# Mutating a minibinder against a DinB-like protein

The target is a DinB-like domain-containing protein from Actinomycetes.

Target sequence: MSRAPPLREGSGELTPRGREGDNSVMAGIGDSLEKAFDFVWGRFIGRLEGLSDDEYFWEPVPDCWSVRQDAGGRWRIDGDGGGATGKPVPEPAPFTTIAWRIGHIGLTFIGFGDRLFADGKITIDDVDFPGSARDASAFLDGAYRDWREGIARIDEQRWWSPIGPAFGPYAKDSTVDLAVHVFDEIVHHGGEVGVLRDLYLRRDVL

Starting minibinder: GFRGLFDILLINPNKFSDEELEQIAERFAQEELDSALKQIDSDSSLSEEEKEAKRAAARASRAETAEAALEWLLARKK

Predicted starting complex, target first:
């Protein structure tokens, strides 16, 4: 397995603040965000080692949201992954399988990444979800790689600039604000997956 | 916040009538307002006077949020 480290493209410009007598390039917000993402991502992926299909689809209570194959053989996500469907939100909100949480984490990278780095045209209907724990690993690796490569290309000025019209009502929020939200989604939902794994280990005494 | 944006981010607008998209945009704006009010209420760094000013501002912007969301959804229809 080969991976080039992320590198900042040489711009030849000084940092915005400039440092008296210091020739080193100060780390920008992008460097800190890249490190933070790699740390929490590595932790999350580590928590998925040994994941089986039985665990991936485990429903600890009835009527969980999960990932399911439709009549045409496509793997779909229940509740459109938590997005608006035009229907009332169930009450109480459904519990979920690990499959659903992984799909939701992947959708976060895919949806926000498409708006930030591409043409913003991906919808829930364009995404196929992983039908196995093995396919989930590939799904997550691809989604994170695309996100990670994208943020590595953002320069300091763009980090502090508005994210733009592709984000509709949030067009005026900063790129940093968006990245912090995506970071929060990984940590938040990755923690939920970890708890589900701990519960699965103890399923016979639940 | 951006959690609310996830709700509309991946909608396929071609699956909905304009009236349904209007309802989705109104629900989005109401949920954004409710979330903002909850954050304001729980922010211990704000005085009650500051909280009331922020609540009034949040309520005043609800219609603009709904209009922006609807325009964004409609622009993505074919």

All structures and outcomes here are computed predictions, not laboratory measurements.

## 1. Positions 10, 12 and 24

Q: The binder's Leu10 nestles among target Leu107, Gly111, Ile122 and Thr123, sharing a backbone hydrogen bond with Ile124. Its Asn12 hydrogen-bonds to target Asp125, and its Ile24 meets target Gly86. What happens on mutating leucine 10 to threonine, asparagine 12 to leucine and isoleucine 24 to leucine?

A: Predicted binding is far weaker, so the starting design remains the baseline. Thr10 touches target Gly83 instead, and both hydrogen bonds disappear. Threonine is probably too short and polar to replace leucine, though the other mutations may share the blame.

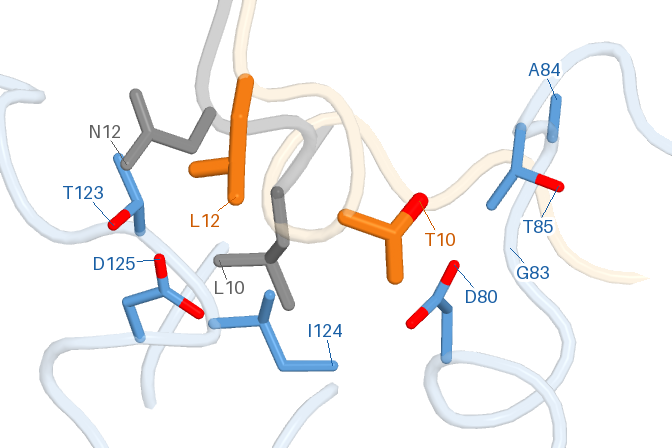
Leucine 10 to threonine and asparagine 12 to leucine, with old side chains gray, new ones orange, and target residues including Gly83, Ile124 and Asp125 blue. The close-ups each come from a single predicted structure, whose polar contacts are dashed; a bond that most other predictions lack is treated as absent in the text.

## 2. Position 6

Q: Phe6, in the binder's first helix, rests against target Gly82, His104 and Leu107. How does phenylalanine 6 to tyrosine fare?

A: It ranks about the same and is not kept. Tyr6 leaves target Gly82 and reaches Thr108 and Phe112, suggesting room for a hydroxyl but little benefit.

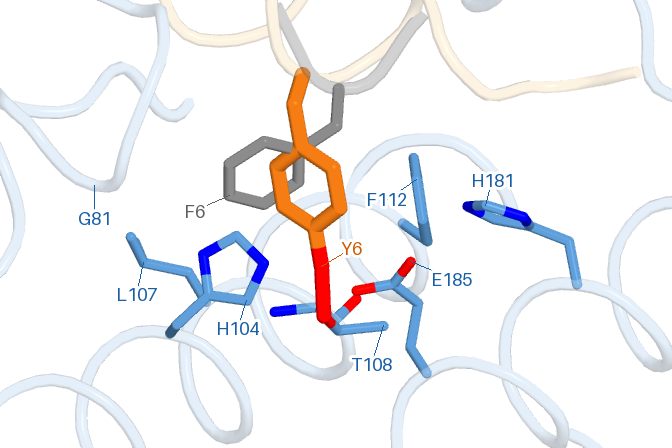
Phenylalanine 6 to tyrosine, with target His104, Leu107, Thr108 and Phe112.

## 3. Positions 6, 28 and 72

Q: The binder's second helix sets Phe28 against target Pro169 and Tyr170; its third sets Trp72 against target Ala166 and Gly168. What about phenylalanine 6 to histidine, phenylalanine 28 to valine and tryptophan 72 to phenylalanine?

A: Predicted binding is essentially unchanged, and the baseline stays. His6 hydrogen-bonds to target Thr108, while the smaller Val28 and Phe72 lose contact area. These effects may cancel.

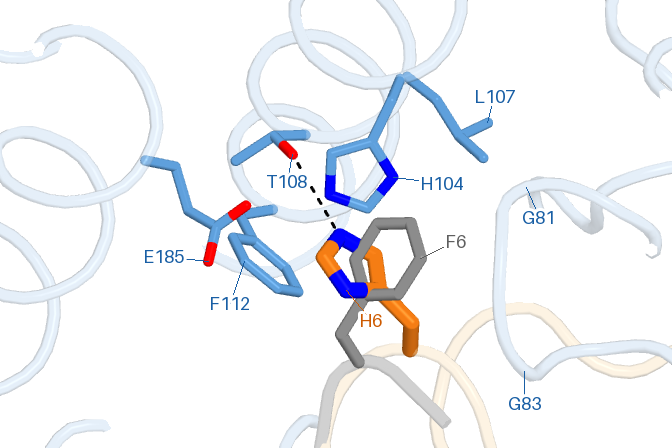
Phenylalanine 6 to histidine, with target His104, Thr108 and Phe112.

## 4. Positions 5, 7 and 68

Q: The binder's Leu5 touches target Phe112, Phe167 and Tyr170, its Asp7 shares a backbone hydrogen bond with target Ala84, and its Ala68 meets target Pro169. What follows from leucine 5 to methionine, aspartate 7 to glutamine and alanine 68 to isoleucine?

A: The combination is predicted to improve binding and becomes the baseline. Met5 trades target Phe167 for Leu178, and its backbone hydrogen-bonds to Tyr170. Gln7 lies against target Gly83, and Ile68 stays on target Pro169. Flexible methionine may fit this hydrophobic patch better, but its contribution is not isolated.

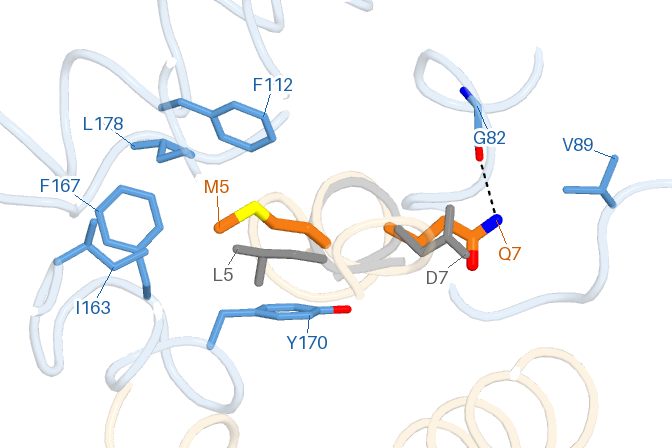
Leucine 5 to methionine and aspartate 7 to glutamine, with target Gly82, Phe112, Tyr170 and Leu178.

## 5. Position 32

Q: Glu32, in the binder's second helix, grazes target Tyr170. What does glutamate 32 to tyrosine do?

A: The design ranks level with the baseline and is set aside. Tyr32 leans on target Tyr170, perhaps adding little because other binder residues already cover that ring.

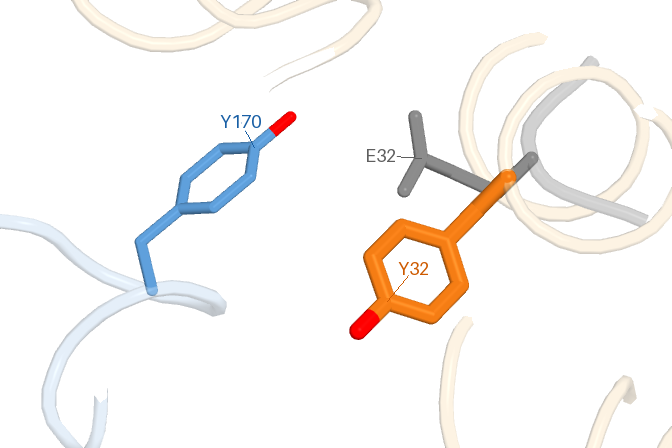
Glutamate 32 to tyrosine, with target Tyr170.

## 6. Position 69

Q: Ala69, in the binder's third helix, just reaches target Pro169. How does alanine 69 to proline compare?

A: Predicted binding is similar, so alanine stays. Pro69 sits more firmly against target Pro169, but binder Leu9 loses side-chain contact with target Phe112 and Arg115, possibly offsetting the gain.

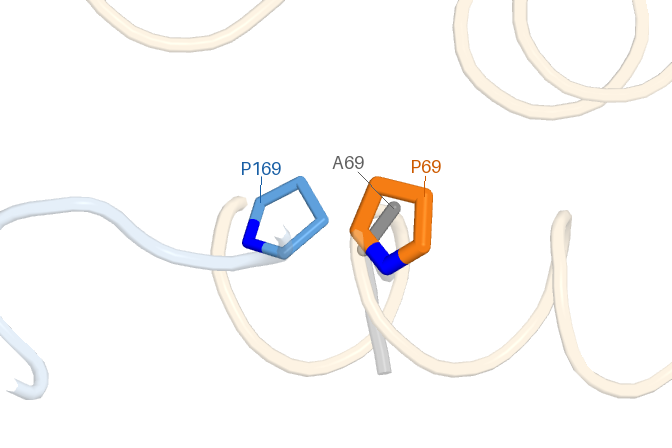
Alanine 69 to proline, with target Pro169.

## 7. Position 15

Q: Lys15, in a binder loop, forms a salt bridge with target Asp125. What comes of lysine 15 to isoleucine?

A: The ranking hardly moves, and the baseline holds. Ile15 only brushes target Asp125. The salt bridge seems dispensable, as is common where water competes for charges.

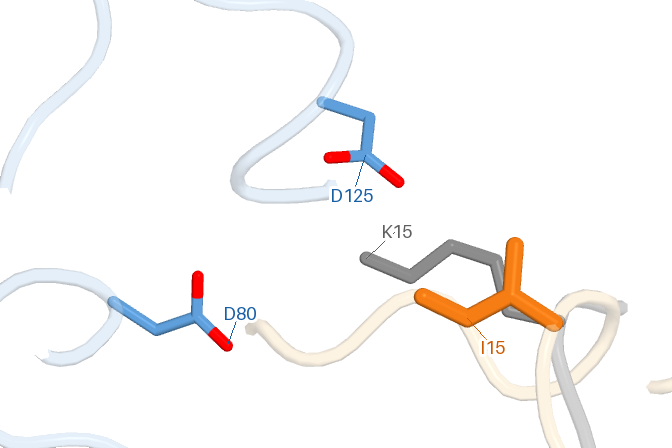
Lysine 15 to isoleucine, with target Asp80 and Asp125.

## 8. Positions 2, 4 and 16

Q: In the binder's loops, Phe2 touches target His181, Gly4 skims target Tyr170, and Phe16 meets target Gly86. What about phenylalanine 2 to alanine, glycine 4 to phenylalanine and phenylalanine 16 to threonine?

A: This is a poorer predicted binder and is dropped. Ala2 scarcely reaches the target, and Thr16 has no consistent partner. Phe4 settles among target Phe112, Tyr170, Leu178 and His181, but apparently cannot make up for the rings removed.

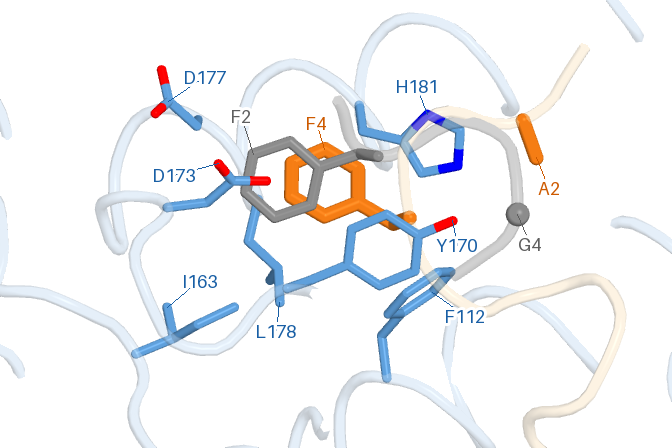
Glycine 4 to phenylalanine and phenylalanine 2 to alanine, with the old binder overlaid on the new pose beside target Tyr170, Leu178 and His181.

## 9. Position 10

Q: Leu10, ending the binder's first helix, now contacts target Leu107 and bonds to the backbone of Ile124. How does leucine 10 to phenylalanine fare?

A: Predicted binding is stronger, making this the baseline. Phe10 retains those interactions and adds target Gly111, Phe112 and Arg115. The larger side chain probably fills this mostly nonpolar site more completely.

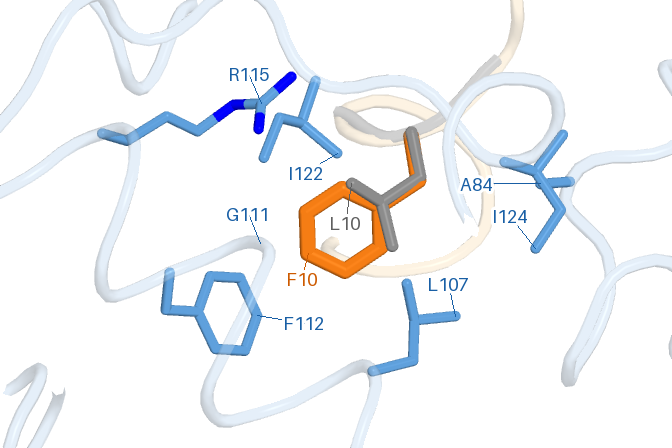
Leucine 10 to phenylalanine, with target Leu107, Gly111, Phe112 and Arg115.

## 10. Position 8

Q: Ile8, in the binder's first helix, lightly touches target Tyr170. What does isoleucine 8 to leucine change?

A: The design ranks about equally and is not adopted. Leu8 rests on target Pro169, but exchanging such similar side chains seems to matter little.

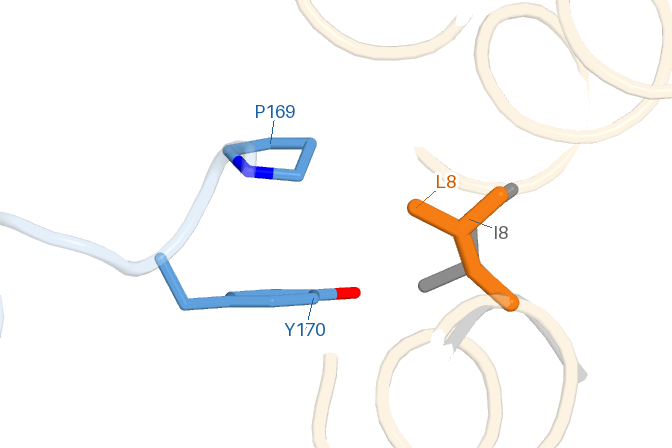
Isoleucine 8 to leucine, with target Pro169 and Tyr170.

## 11. Positions 4, 8 and 72

Q: The binder's Gly4 and Ile8 graze target Tyr170, while its Trp72 touches target Gly168 and hydrogen-bonds to the backbone of Pro165. What happens with glycine 4 to tyrosine, isoleucine 8 to leucine and tryptophan 72 to tyrosine?

A: The design ranks better, and all three mutations carry forward. Tyr72 keeps target Gly168 and hydrogen-bonds to Arg115 instead. That bond is a plausible but unproven cause, since Tyr4 hardly engages the target and Leu8, again on target Pro169, was neutral alone.

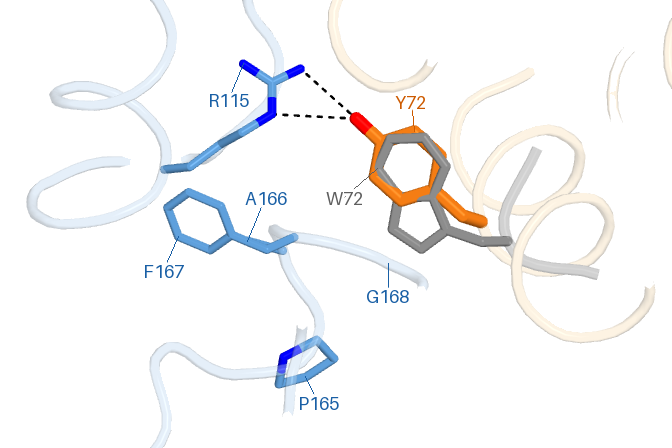
Tryptophan 72 to tyrosine, with target Arg115, Pro165 and Gly168.

## 12. Positions 10, 11 and 28

Q: The binder's Phe10 occupies the site around target Gly111, its Ile11 touches target Ala84, and its Phe28 meets target Pro169 and Tyr170. What about phenylalanine 10 to methionine, isoleucine 11 to leucine and phenylalanine 28 to histidine?

A: The result is a better predicted binder and the new baseline. Met10 shifts toward target Ile122 and Thr123, preserving its backbone bond. Leu11 adds target Thr85, and His28 hydrogen-bonds to target Tyr170. Either the adjusted fit or the polar partner for tyrosine could be responsible.

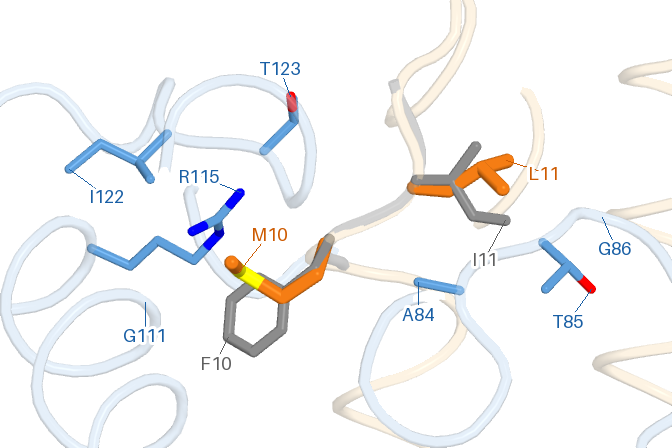
Phenylalanine 10 to methionine and isoleucine 11 to leucine, with target Ala84, Thr85, Gly111 and Ile122.

## 13. Positions 2, 27 and 76

Q: The binder's Phe2 now lies among target Tyr170, Asp173, Asp177, Leu178 and His181. Its Arg27 and Arg76 hydrogen-bond to the backbones of target Gly86 and Gly120 respectively, with Arg76 near the target's similarly charged Arg115. What follows from phenylalanine 2 to isoleucine, arginine 27 to tyrosine and arginine 76 to tryptophan?

A: The set is predicted to impair binding severely and is discarded. Ile2 shifts toward target Phe112 and Glu185, keeping only His181 of its former partners. Tyr27 and Trp76 still touch the target but lose the hydrogen bonds. These losses probably outweigh any relief from charge repulsion.

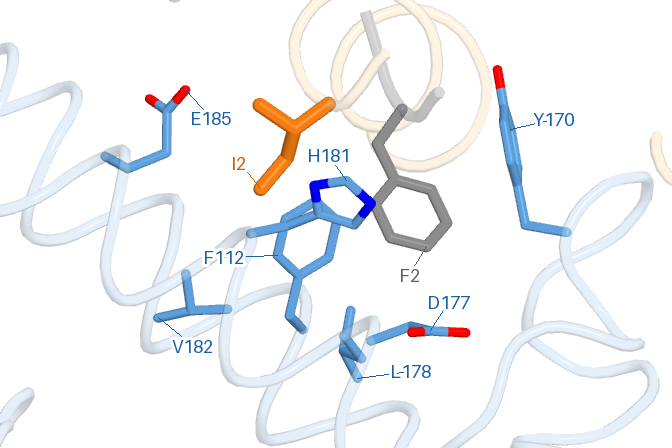
Phenylalanine 2 to isoleucine, with target Phe112, Tyr170, His181 and Glu185.

## 14. Position 27

Q: Besides bonding to target Gly86, the binder's Arg27 lies along target Lys87 and Pro88. How does arginine 27 to lysine compare?

A: Predicted binding holds steady, and arginine stays. Lys27 retains only a glancing contact with target Gly86, suggesting that arginine's interactions contribute little.

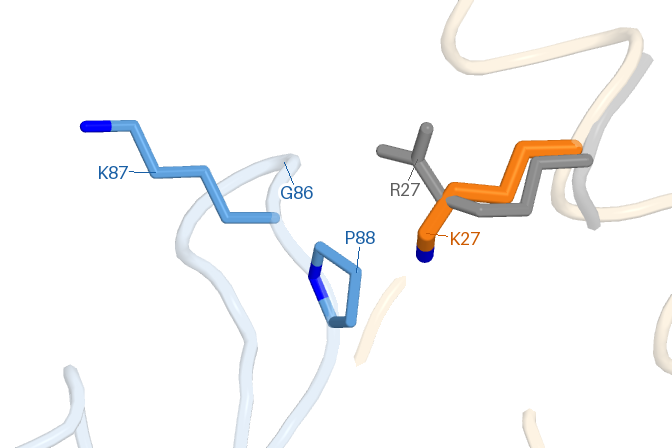
Arginine 27 to lysine, with target Gly86, Lys87 and Pro88.

## 15. Positions 2, 68 and 72

Q: The binder's Phe2 sits between target Tyr170 and His181, its Ile68 covers target Gly168 and Pro169, and its Tyr72 bonds to target Arg115. What comes of phenylalanine 2 to lysine, isoleucine 68 to tryptophan and tyrosine 72 to tryptophan?

A: The design ranks far worse, leaving the baseline in place. Lys2 forms a salt bridge with target Asp173 but loses Tyr170, Asp177 and Leu178. Trp68 keeps the same partners, and Trp72 bonds to target Pro165 instead of Arg115. A charge pair may be poor compensation for an aromatic ring, although any of the mutations could contribute.

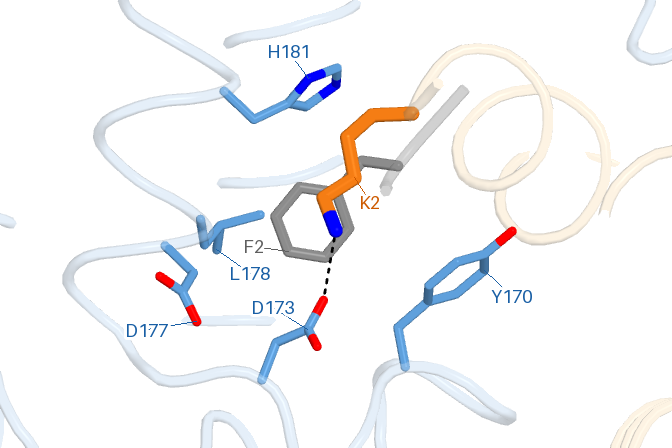
Phenylalanine 2 to lysine, with target Tyr170, Asp173 and His181.

## What this target wants

Design 12 is the best overall, with far stronger predicted binding than the start.

Its sequence: GFRYMFQLLMLNPNKFSDEELEQIAERHAQEELDSALKQIDSDSSLSEEEKEAKRAAARASRAETAEIALEYLLARKK

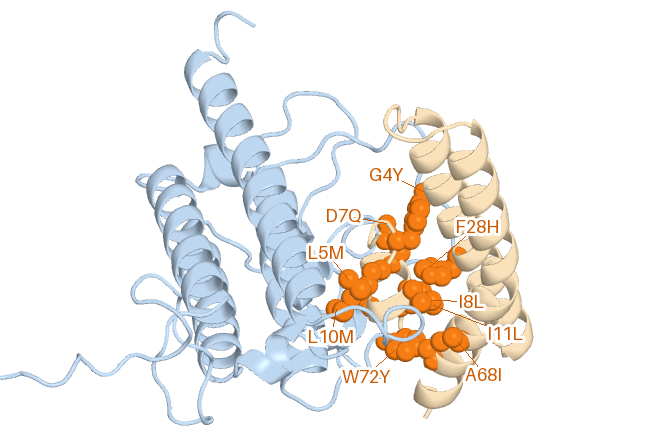
The final complex, with the target pale blue, the binder pale orange and side chains that differ from the start as orange spheres.

The predictions favor hydrophobic side chains in and around the binder's first helix: an aromatic ring at position 2 beside target His181, methionine at 5 against target Phe112 and Leu178, and phenylalanine or methionine at 10, with its backbone bonded to target Ile124. Only phenylalanine at 10 improves the ranking as a lone mutation.

Around that core, the better designs carry isoleucine at 68 against target Pro169, and hydrogen-bonding rings at 28 and 72 facing target Tyr170 and Arg115. Binder position 6 accepts other rings, and positions 15, 27, 32 and 69 tolerate the substitutions tried.

The predictions argue against a small polar residue at position 10 and against replacing Phe2. Every design that does either ranks worse, though always with other mutations alongside.